The target was the COX assembly mitochondrial protein from Wallemia.

Target sequence: MRILSRREDEEIVKQHKQLGLQHCHHLVQQFAECTTNRTISVLWACRKPHKELNSCLAQFNSEEALDAAKEEYLKKRDF

Starting nanobody, numbered sequentially rather than by an antibody scheme: QVQLVESGGGLVQAGGSLRLSCAASGRTYSINTMGWFRRAPGKEREFVATIILLLGRTFYTDSVKGRFTISRDHAKNTVSLQMNSLRPEDTAVYYCAAGTDFLGMGPEEDYDYWGQGTRVTVSA

Structure prediction before any mutation:
């Protein structure tokens, strides 16, 4: 099977994490606002924005999403 | 398949300092949260500190605030715990943990990978 070089792998991961941050920008802001000036209460007071942001970012940064992006890259690279 | 290796544990007198390090290897791109837990003799493992890598946000259990600092070196996939003003009650085996959850916090279920632990003993 074809494999990615280390540089290709790292670049795909970097790009996908940036896409996630851009797509989920409003949820990042909501979570950052919720956690501001909080201490241990973050663990329960910010659970909803935490879950929403986590769900949004998983579209881009989960193992499944990254594996799919790598497979698509390999298809294009090889033809 | 992530491997975590802790280092830096040892024996130190009360009031002293230690710096723990945790190196991650393997499929490290899937890691989004890293943290430290500890298990004192006869107790359950407890949360100490976490860093959410994507946001750079840190959280600490109350008993270590102002004394411990978690930090990361993104380029080396290394997380460190600077422990200052150590007390005998900080004596424990310290475990590095890493999670694929983007916003893992205090509960152990938020972390998927664990190191073997490094022992810290703080003498009076």

Every structure and every change in binding described here was predicted by computation, and none was measured.

## Variant 1: Y29S+M105F

The predicted effect of Y29S+M105F was that binding got neither appreciably stronger nor weaker. The substitutions removed an aromatic ring from the binder's CDR1 loop and added one to CDR3. Neither the start nor the variant could be placed reliably on the target, so there were no contacts to compare. The starting design remained the current lead.

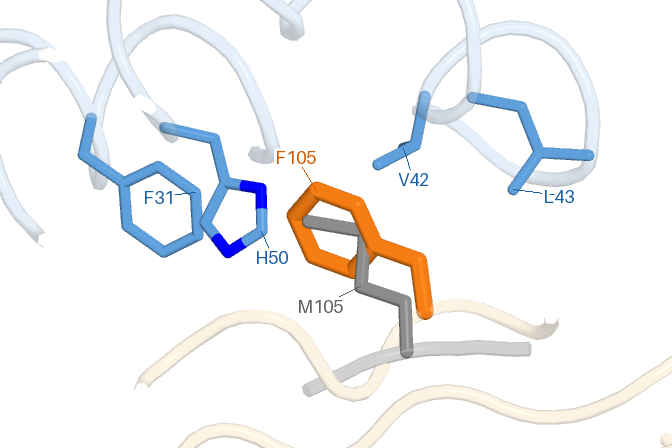
M105F near target Phe31, Val42, Leu43 and His50, with the old side chain gray, the new one orange and target residues blue. Throughout, dashed lines are the polar contacts of just the one model drawn; the description keeps to bonds found in a majority of the models.

## Variant 2: G106H

The sequence containing G106H was predicted to bind the target more tightly. With glycine at this CDR3 position, the binder had no dependable placement; with histidine it had one, in which the ring lay against target Ile40 and Leu43. The added side chain may have helped by covering that hydrophobic patch or by restraining a flexible loop. G106H was carried forward into the current lead.

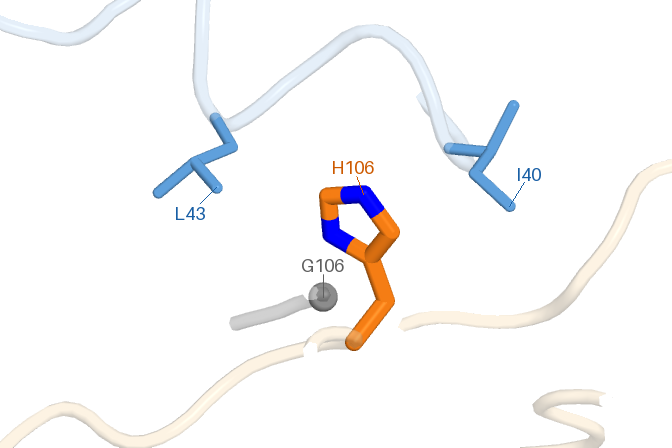
G106H beside target Ile40 and Leu43.

## Variant 3: F102A+L103I

In the F102A+L103I variant, modelled recognition of the target was greatly improved over the current lead. In CDR3, Phe102 had rested against target Leu57, Asn61 and Ser62. The smaller Ala102 kept Leu57 and made a backbone hydrogen bond to target Asn54. Leu103 had contacted target His50, Leu53 and Asn54, with a backbone hydrogen bond to His50. Ile103 retained all of this, reached target Phe31 and Leu57, and added a backbone bond to Asn54.

In CDR1, Arg27 gained salt bridges to target Glu63 and Asp67, and Tyr29 a hydrogen bond to Glu63. The reshaped CDR3 probably let both loops seat better, though neither substitution could be credited alone. Both joined G106H in the current lead.

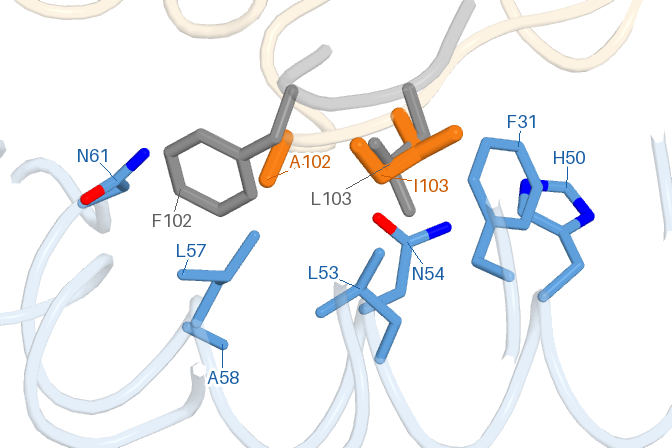
F102A+L103I among target Phe31, His50, Leu53, Asn54, Leu57 and Asn61.

## Variant 4: I31M+L55I

The expected effect of I31M+L55I was that binding got much weaker. Ile31 in CDR1 had only grazed target Lys17, and Leu55 in CDR2 had brushed target Leu21 and Val28. Both replacements were conservative, yet the variant had no reliable placement. Such light contacts did not explain so large a loss, and the current lead stood.

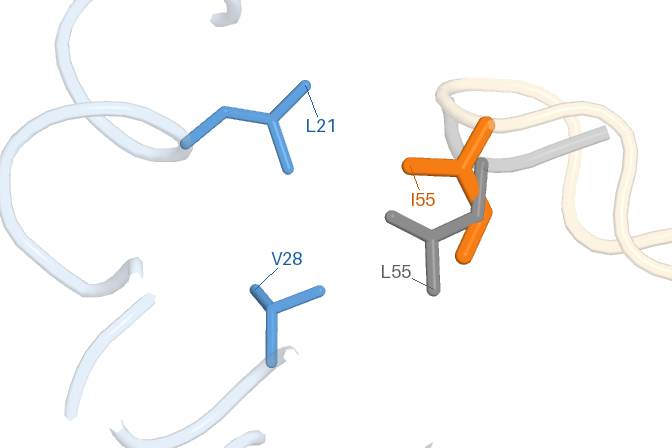
L55I near target Leu21 and Val28, with the variant laid onto the earlier design's pose.

## Variant 5: R27Y+I103Q

The sequence containing R27Y+I103Q was computed to bind far more loosely and was dropped. Binder Arg27 had paired with target Glu63 and Asp67, while binder Ile103 had nestled among target Phe31, His50, Leu53, Asn54 and Leu57. No trustworthy complex emerged afterwards. Tyrosine lacked the positive charge, and glutamine brought a polar amide to a largely hydrophobic site, so either could have done harm.

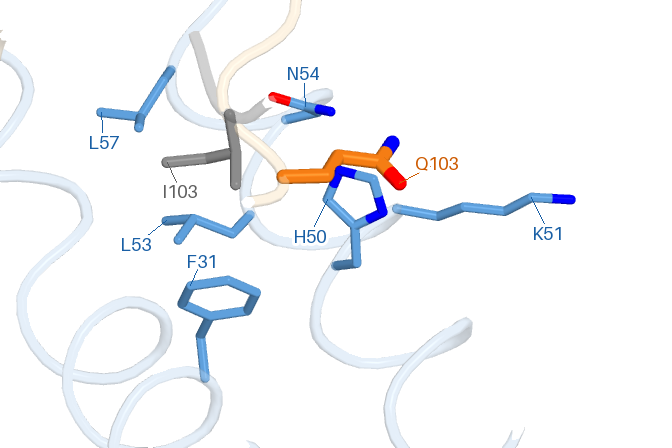
I103Q, overlaid on the earlier design's pose, among target Phe31, His50, Leu53, Asn54 and Leu57.

## Variant 6: A102D+H106A

In the A102D+H106A variant, predicted recognition was much poorer than in the current lead. Binder Asp102 still touched target Asn54, but lost alanine's backbone bond to it and the contact with target Leu57. Binder Ala106 met target Leu43, as histidine had.

Elsewhere, the binder lost the Arg27 salt bridges and the bond from Tyr29 to target Glu63. New contacts, from Tyr29 to target Glu10 and from framework Asp62 to target Thr39, evidently did not compensate. A carboxylate beside a hydrophobic leucine was a plausible cause, although it was not tested alone.

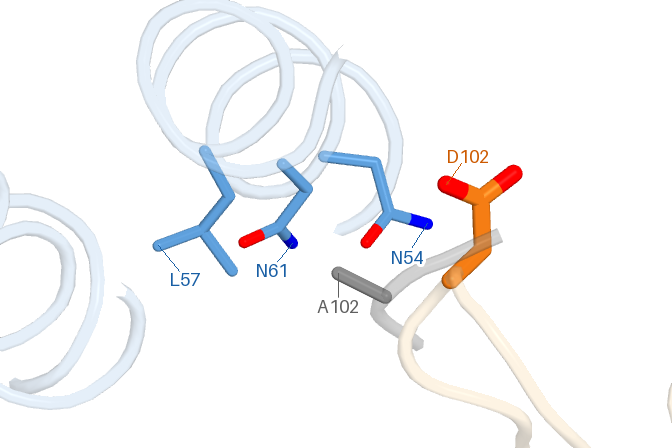
A102D beside target Asn54, Leu57 and Asn61.

## Variant 7: Y29T+I31A

The computed effect of Y29T+I31A was that binding got much weaker. Binder Tyr29 had lain against target Val13, Glu63 and Leu66, hydrogen bonding to target Glu63 and Asp67 and making a backbone bond to target Lys17. Thr29 merely skimmed Val13 and Lys17, and binder Ala31 lost isoleucine's faint touch on Lys17. The binder shifted, and its Ala102 lost the bond to target Asn54. Threonine had a hydroxyl but was probably too short to stand in for tyrosine. Neither substitution was kept.

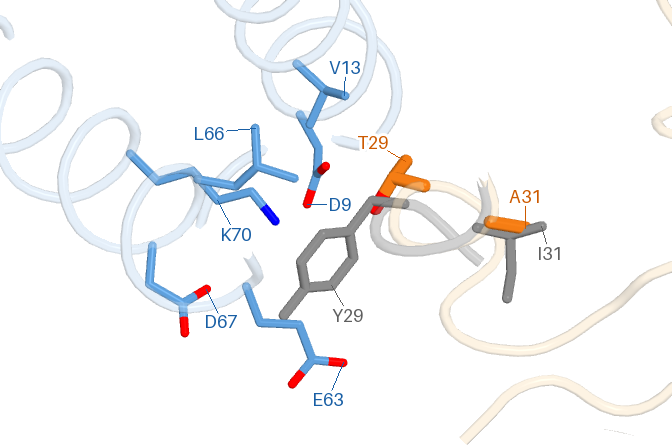
Y29T+I31A with target Asp9, Val13, Glu63, Leu66, Asp67 and Lys70.

## Variant 8: Y29M+L54W

The sequence containing Y29M+L54W was predicted to bind far more loosely than the current lead. Binder Met29 exchanged the whole tyrosine network for a contact with target Lys14. In CDR2, Leu54 had touched target Lys17 and Leu21, whereas the bulkier Trp54 met target Leu21 and Val28.

The binder moved, bringing its Leu55 against target Ala32 but breaking the Arg27 salt bridges and the hydrogen bond from its Asn32 to target Lys17. Either the missing tyrosine or the added bulk could have displaced it.

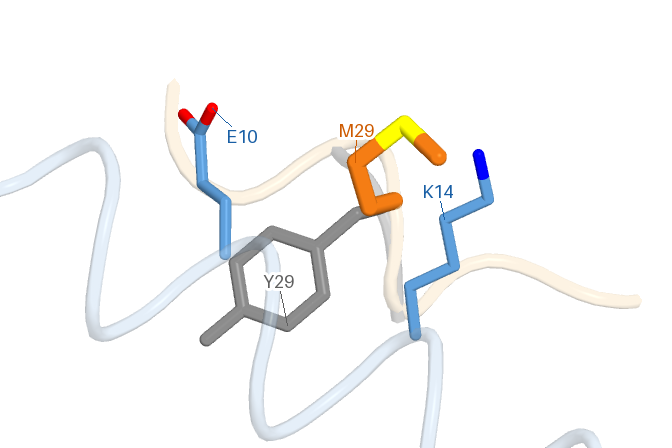
Y29M near target Glu10 and Lys14, with the old binder laid onto the new pose.

## Variant 9: Y29S+H106P

In the Y29S+H106P variant, modelled recognition was poorer than in the current lead. Binder Ser29 kept target Val13 and the backbone bond to target Lys17, but gave up tyrosine's contacts with target Glu63, Leu66 and Asp67. Binder Pro106 retained target Leu43 and added Val42, while binder Arg27 settled against target Glu63. These gains may have cushioned the loss of the ring. Y29S had been part of a neutral pair in variant 1, but that background had no established interface to lose.

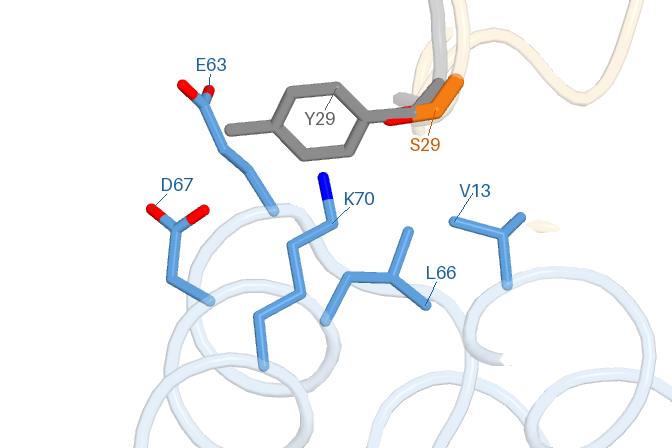
Y29S facing target Val13, Glu63, Leu66, Asp67 and Lys70.

## Variant 10: L54F+P107A

The expected effect of L54F+P107A was that binding stayed about the same. Binder Phe54 kept target Leu21 but lost Lys17, and Ala107 in CDR3 lost proline's contact with target Leu43. As the binder shifted, its Arg27 left target Glu63 and Asp67 for a salt bridge with target Asp9, close to the like charge of target Lys70. Binder Tyr29 lost its backbone bond to target Lys17, while binder Gly26 gained one to target Arg6. Gains and losses apparently cancelled, and the current lead was retained.

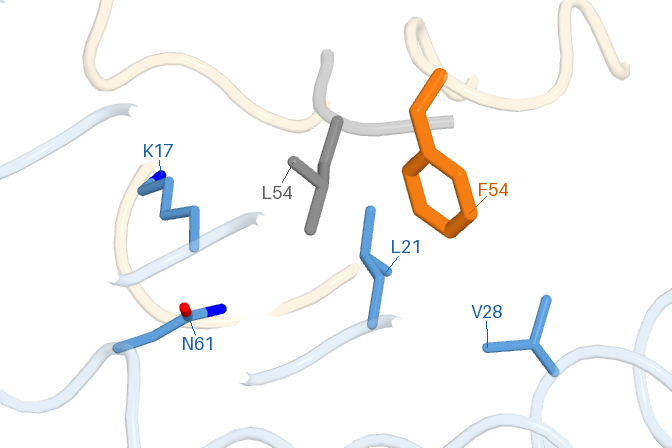
L54F with target Lys17, Leu21, Val28 and Asn61.

## Variant 11: I103L+D110L

The sequence containing I103L+D110L was computed to bind far more loosely and was set aside. In CDR3, Ile103 had occupied the site around target Phe31 and Leu53, and Asp110 had lightly touched target His50. The variant found no dependable position. Leucine's different branching may have fitted less well, but variant 2 had docked with Leu103, so the loss of Asp110 or the different neighbor at position 102 may also have mattered.

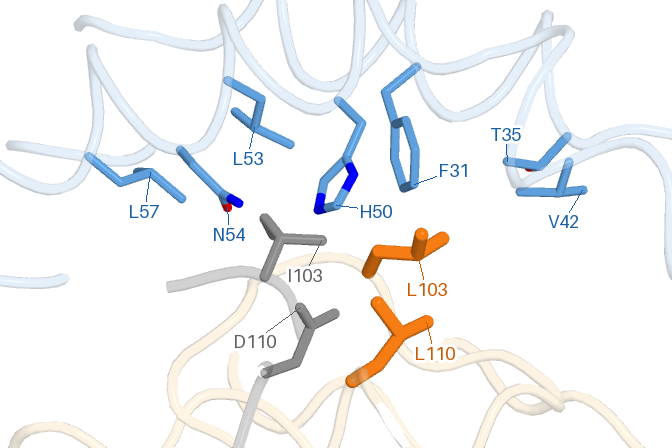
I103L+D110L near target Phe31, His50, Leu53, Asn54 and Leu57.

## Variant 12: M105K+P107N

In the M105K+P107N variant, predicted recognition was much poorer than in the current lead. Binder Met105 had lain against target Phe31, Val42 and His50, and binder Pro107 against target Leu43. With lysine and asparagine there, no convincing complex formed. Charged and polar groups are costly to strip of water, and this mostly hydrophobic surface probably offered little in return.

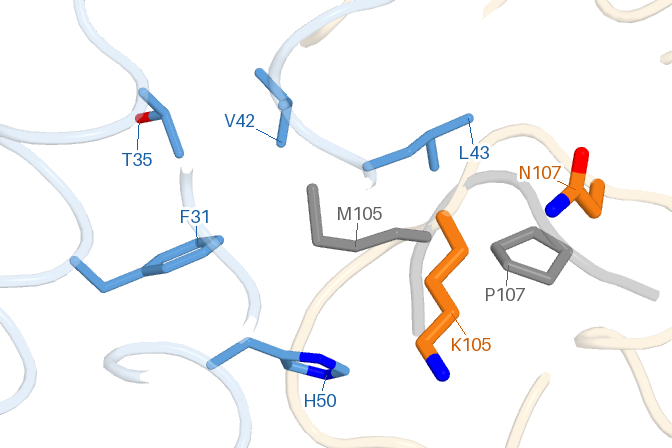
M105K+P107N near target Phe31, Thr35, Val42, Leu43 and His50.

## Variant 13: Y29A+F59D

The modelled effect of Y29A+F59D was that binding got much weaker. Of tyrosine's contacts, binder Ala29 kept only target Val13 and the backbone bond to target Lys17. In CDR2, Phe59 had covered target Phe31 and Thr35, whereas Asp59 only grazed target Leu43. Ser29 had kept the same contacts as Ala29 with a milder loss, hinting that F59D added damage, though H106P in that earlier variant clouded the comparison. The current lead was unchanged.

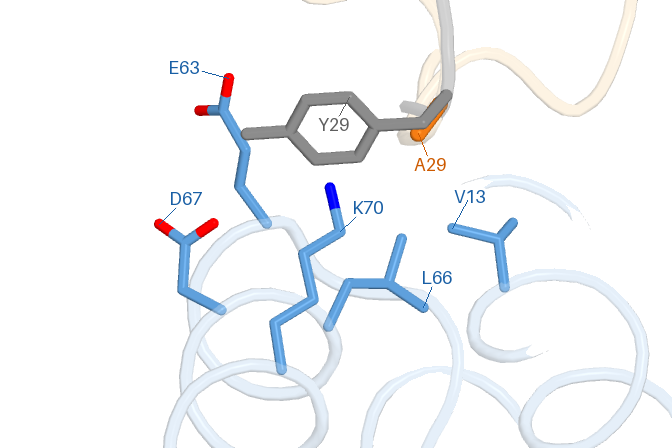
Y29A facing target Val13, Glu63, Leu66, Asp67 and Lys70.

## Variant 14: I31P+M105G

The sequence containing I31P+M105G was expected to bind far more loosely than the current lead. Neither new residue held a lasting contact, so the binder lost methionine's hold on target Phe31, Val42 and His50 and isoleucine's light touch on target Lys17. It also moved, losing the Arg27 salt bridges and the Tyr29 backbone bond.

Binder Asn32 and Arg57 gained hydrogen bonds to target His50 and Thr36 respectively, and binder Leu55 met target Ala32, evidently without making up the difference. Glycine may have left a hydrophobic site empty, and proline may have distorted CDR1.

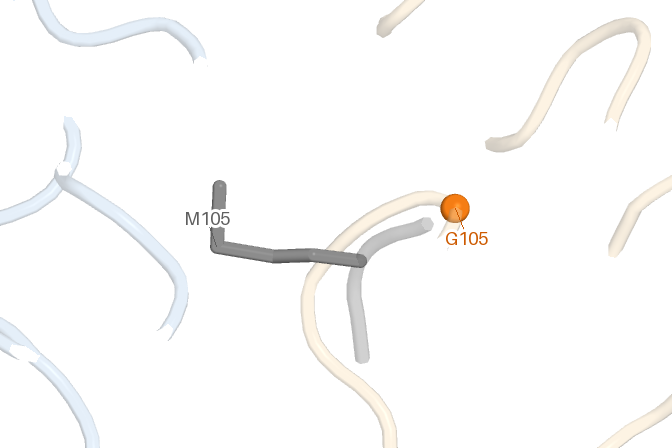
M105G, with the old binder laid onto the new pose and no target residue close enough to be drawn.

## Variant 15: R27Y

In the R27Y variant, computed recognition was much poorer than in the current lead. Binder Arg27 had formed salt bridges with target Glu63 and Asp67, and with neutral tyrosine the binder could no longer be placed with confidence. This single substitution suggested that charge pairing helped anchor CDR1. It was also enough to account for the loss in variant 5, leaving the effect of I103Q unresolved.

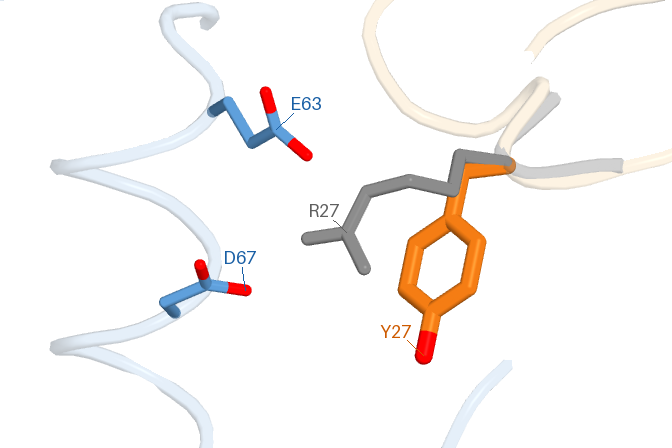
R27Y beside target Glu63 and Asp67, with the variant laid onto the earlier design's pose.

## Variant 16: L54V+H106F

The predicted effect of L54V+H106F was that binding hardly changed. Binder Val54 kept target Leu21 but lost Lys17, while binder Phe106 kept target Leu43 and added Ile40. Binder Ile31 gained a backbone bond to target Lys17, and binder Asn32 and Leu55 settled against target Asn61 and Val28 respectively. Both substituted positions seemed to tolerate other hydrophobic side chains, but the extra contacts brought no clear advantage, and the current lead stayed.

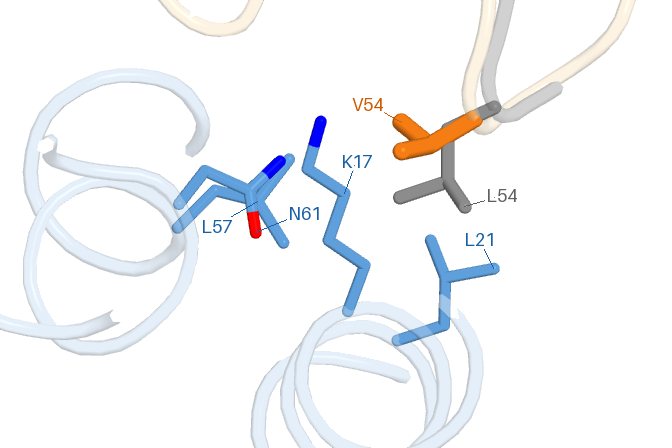
L54V with target Lys17, Leu21, Leu57 and Asn61.

## Variant 17: M105V+H106I

The sequence containing M105V+H106I was predicted to bind more loosely and was not kept. Binder Val105 retained target His50 but lost methionine's contacts with target Phe31 and Val42. Binder Ile106 touched target Ile40 as well as Leu43, just as Phe106 had in the neutral variant 16. That pointed tentatively to valine, which was hydrophobic but perhaps too short for its site.

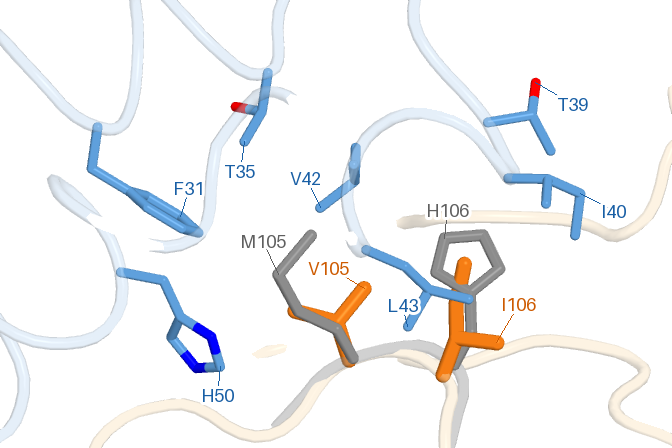
M105V+H106I near target Phe31, Ile40, Val42, Leu43 and His50.

## Variant 18: T100L+M105L

In the T100L+M105L variant, modelled recognition was improved over the current lead. Binder Leu105 kept target Val42 and His50 and traded target Phe31 for Leu43, while binder His106 regained target Ile40. Leucine, longer than valine and less flexible than methionine, may have suited this patch better. CDR3 position 100 made no lasting target contact as either threonine or leucine, although an indirect effect on the loop could not be excluded. Both substitutions were carried forward.

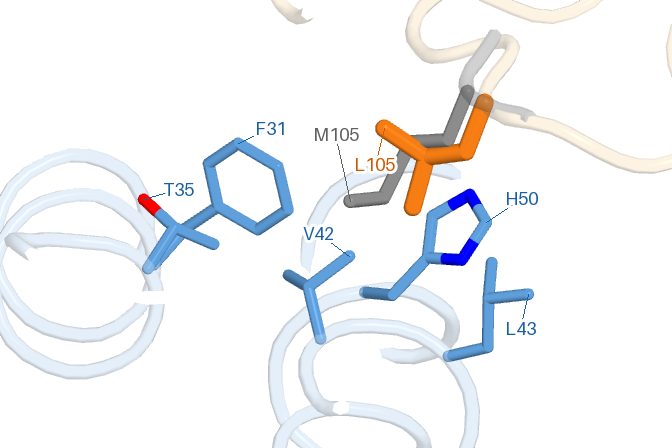
M105L among target Phe31, Thr35, Val42, Leu43 and His50.

## The resulting design

The best design overall was variant 18: QVQLVESGGGLVQAGGSLRLSCAASGRTYSINTMGWFRRAPGKEREFVATIILLLGRTFYTDSVKGRFTISRDHAKNTVSLQMNSLRPEDTAVYYCAAGLDAIGLHPEEDYDYWGQGTRVTVSA

It carried T100L+F102A+L103I+M105L+G106H, all in CDR3. Its predicted binding was far better than that of the start, and its interface was modelled with moderate confidence.

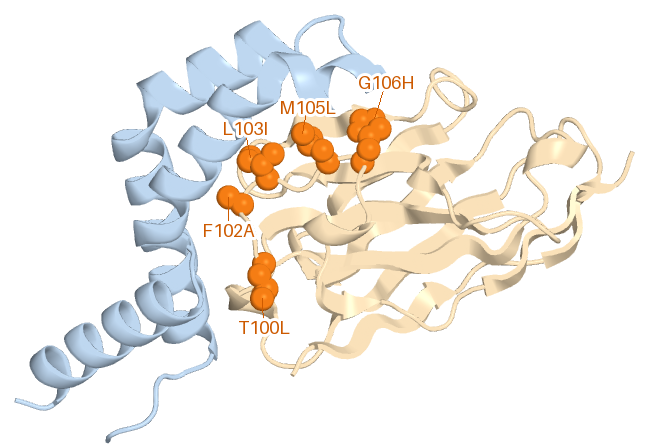
The whole final complex, with the target pale blue, the binder pale orange and the side chains that differ from the start as orange spheres.

## What the target wanted from a binder

In CDR1, the predictions favored a positive Arg27 opposite target Glu63 and Asp67. Beside it they favored Tyr29, able both to cover target Val13 and Leu66 and to hydrogen bond to that acidic patch.

In CDR3, they favored a small Ala102 and a branched, hydrophobic Ile103, which together made backbone bonds to target His50 and Asn54 and met target Phe31, Leu53 and Leu57. Binder Leu105, His106 and Pro107 covered the hydrophobic patch of target Ile40, Val42 and Leu43. In CDR2, aromatic Phe59 lay against target Phe31 and Thr35, while position 54 appeared to accept leucine, valine or phenylalanine against target Leu21.

The predictions argued against removing the binder's charge at 27 or its tyrosine at 29, shortening the side chain at 105, and placing charges at 59, 102 or 105. Of these warnings, only the one for Arg27 rested on a substitution tested alone; the others were inferred from pairs.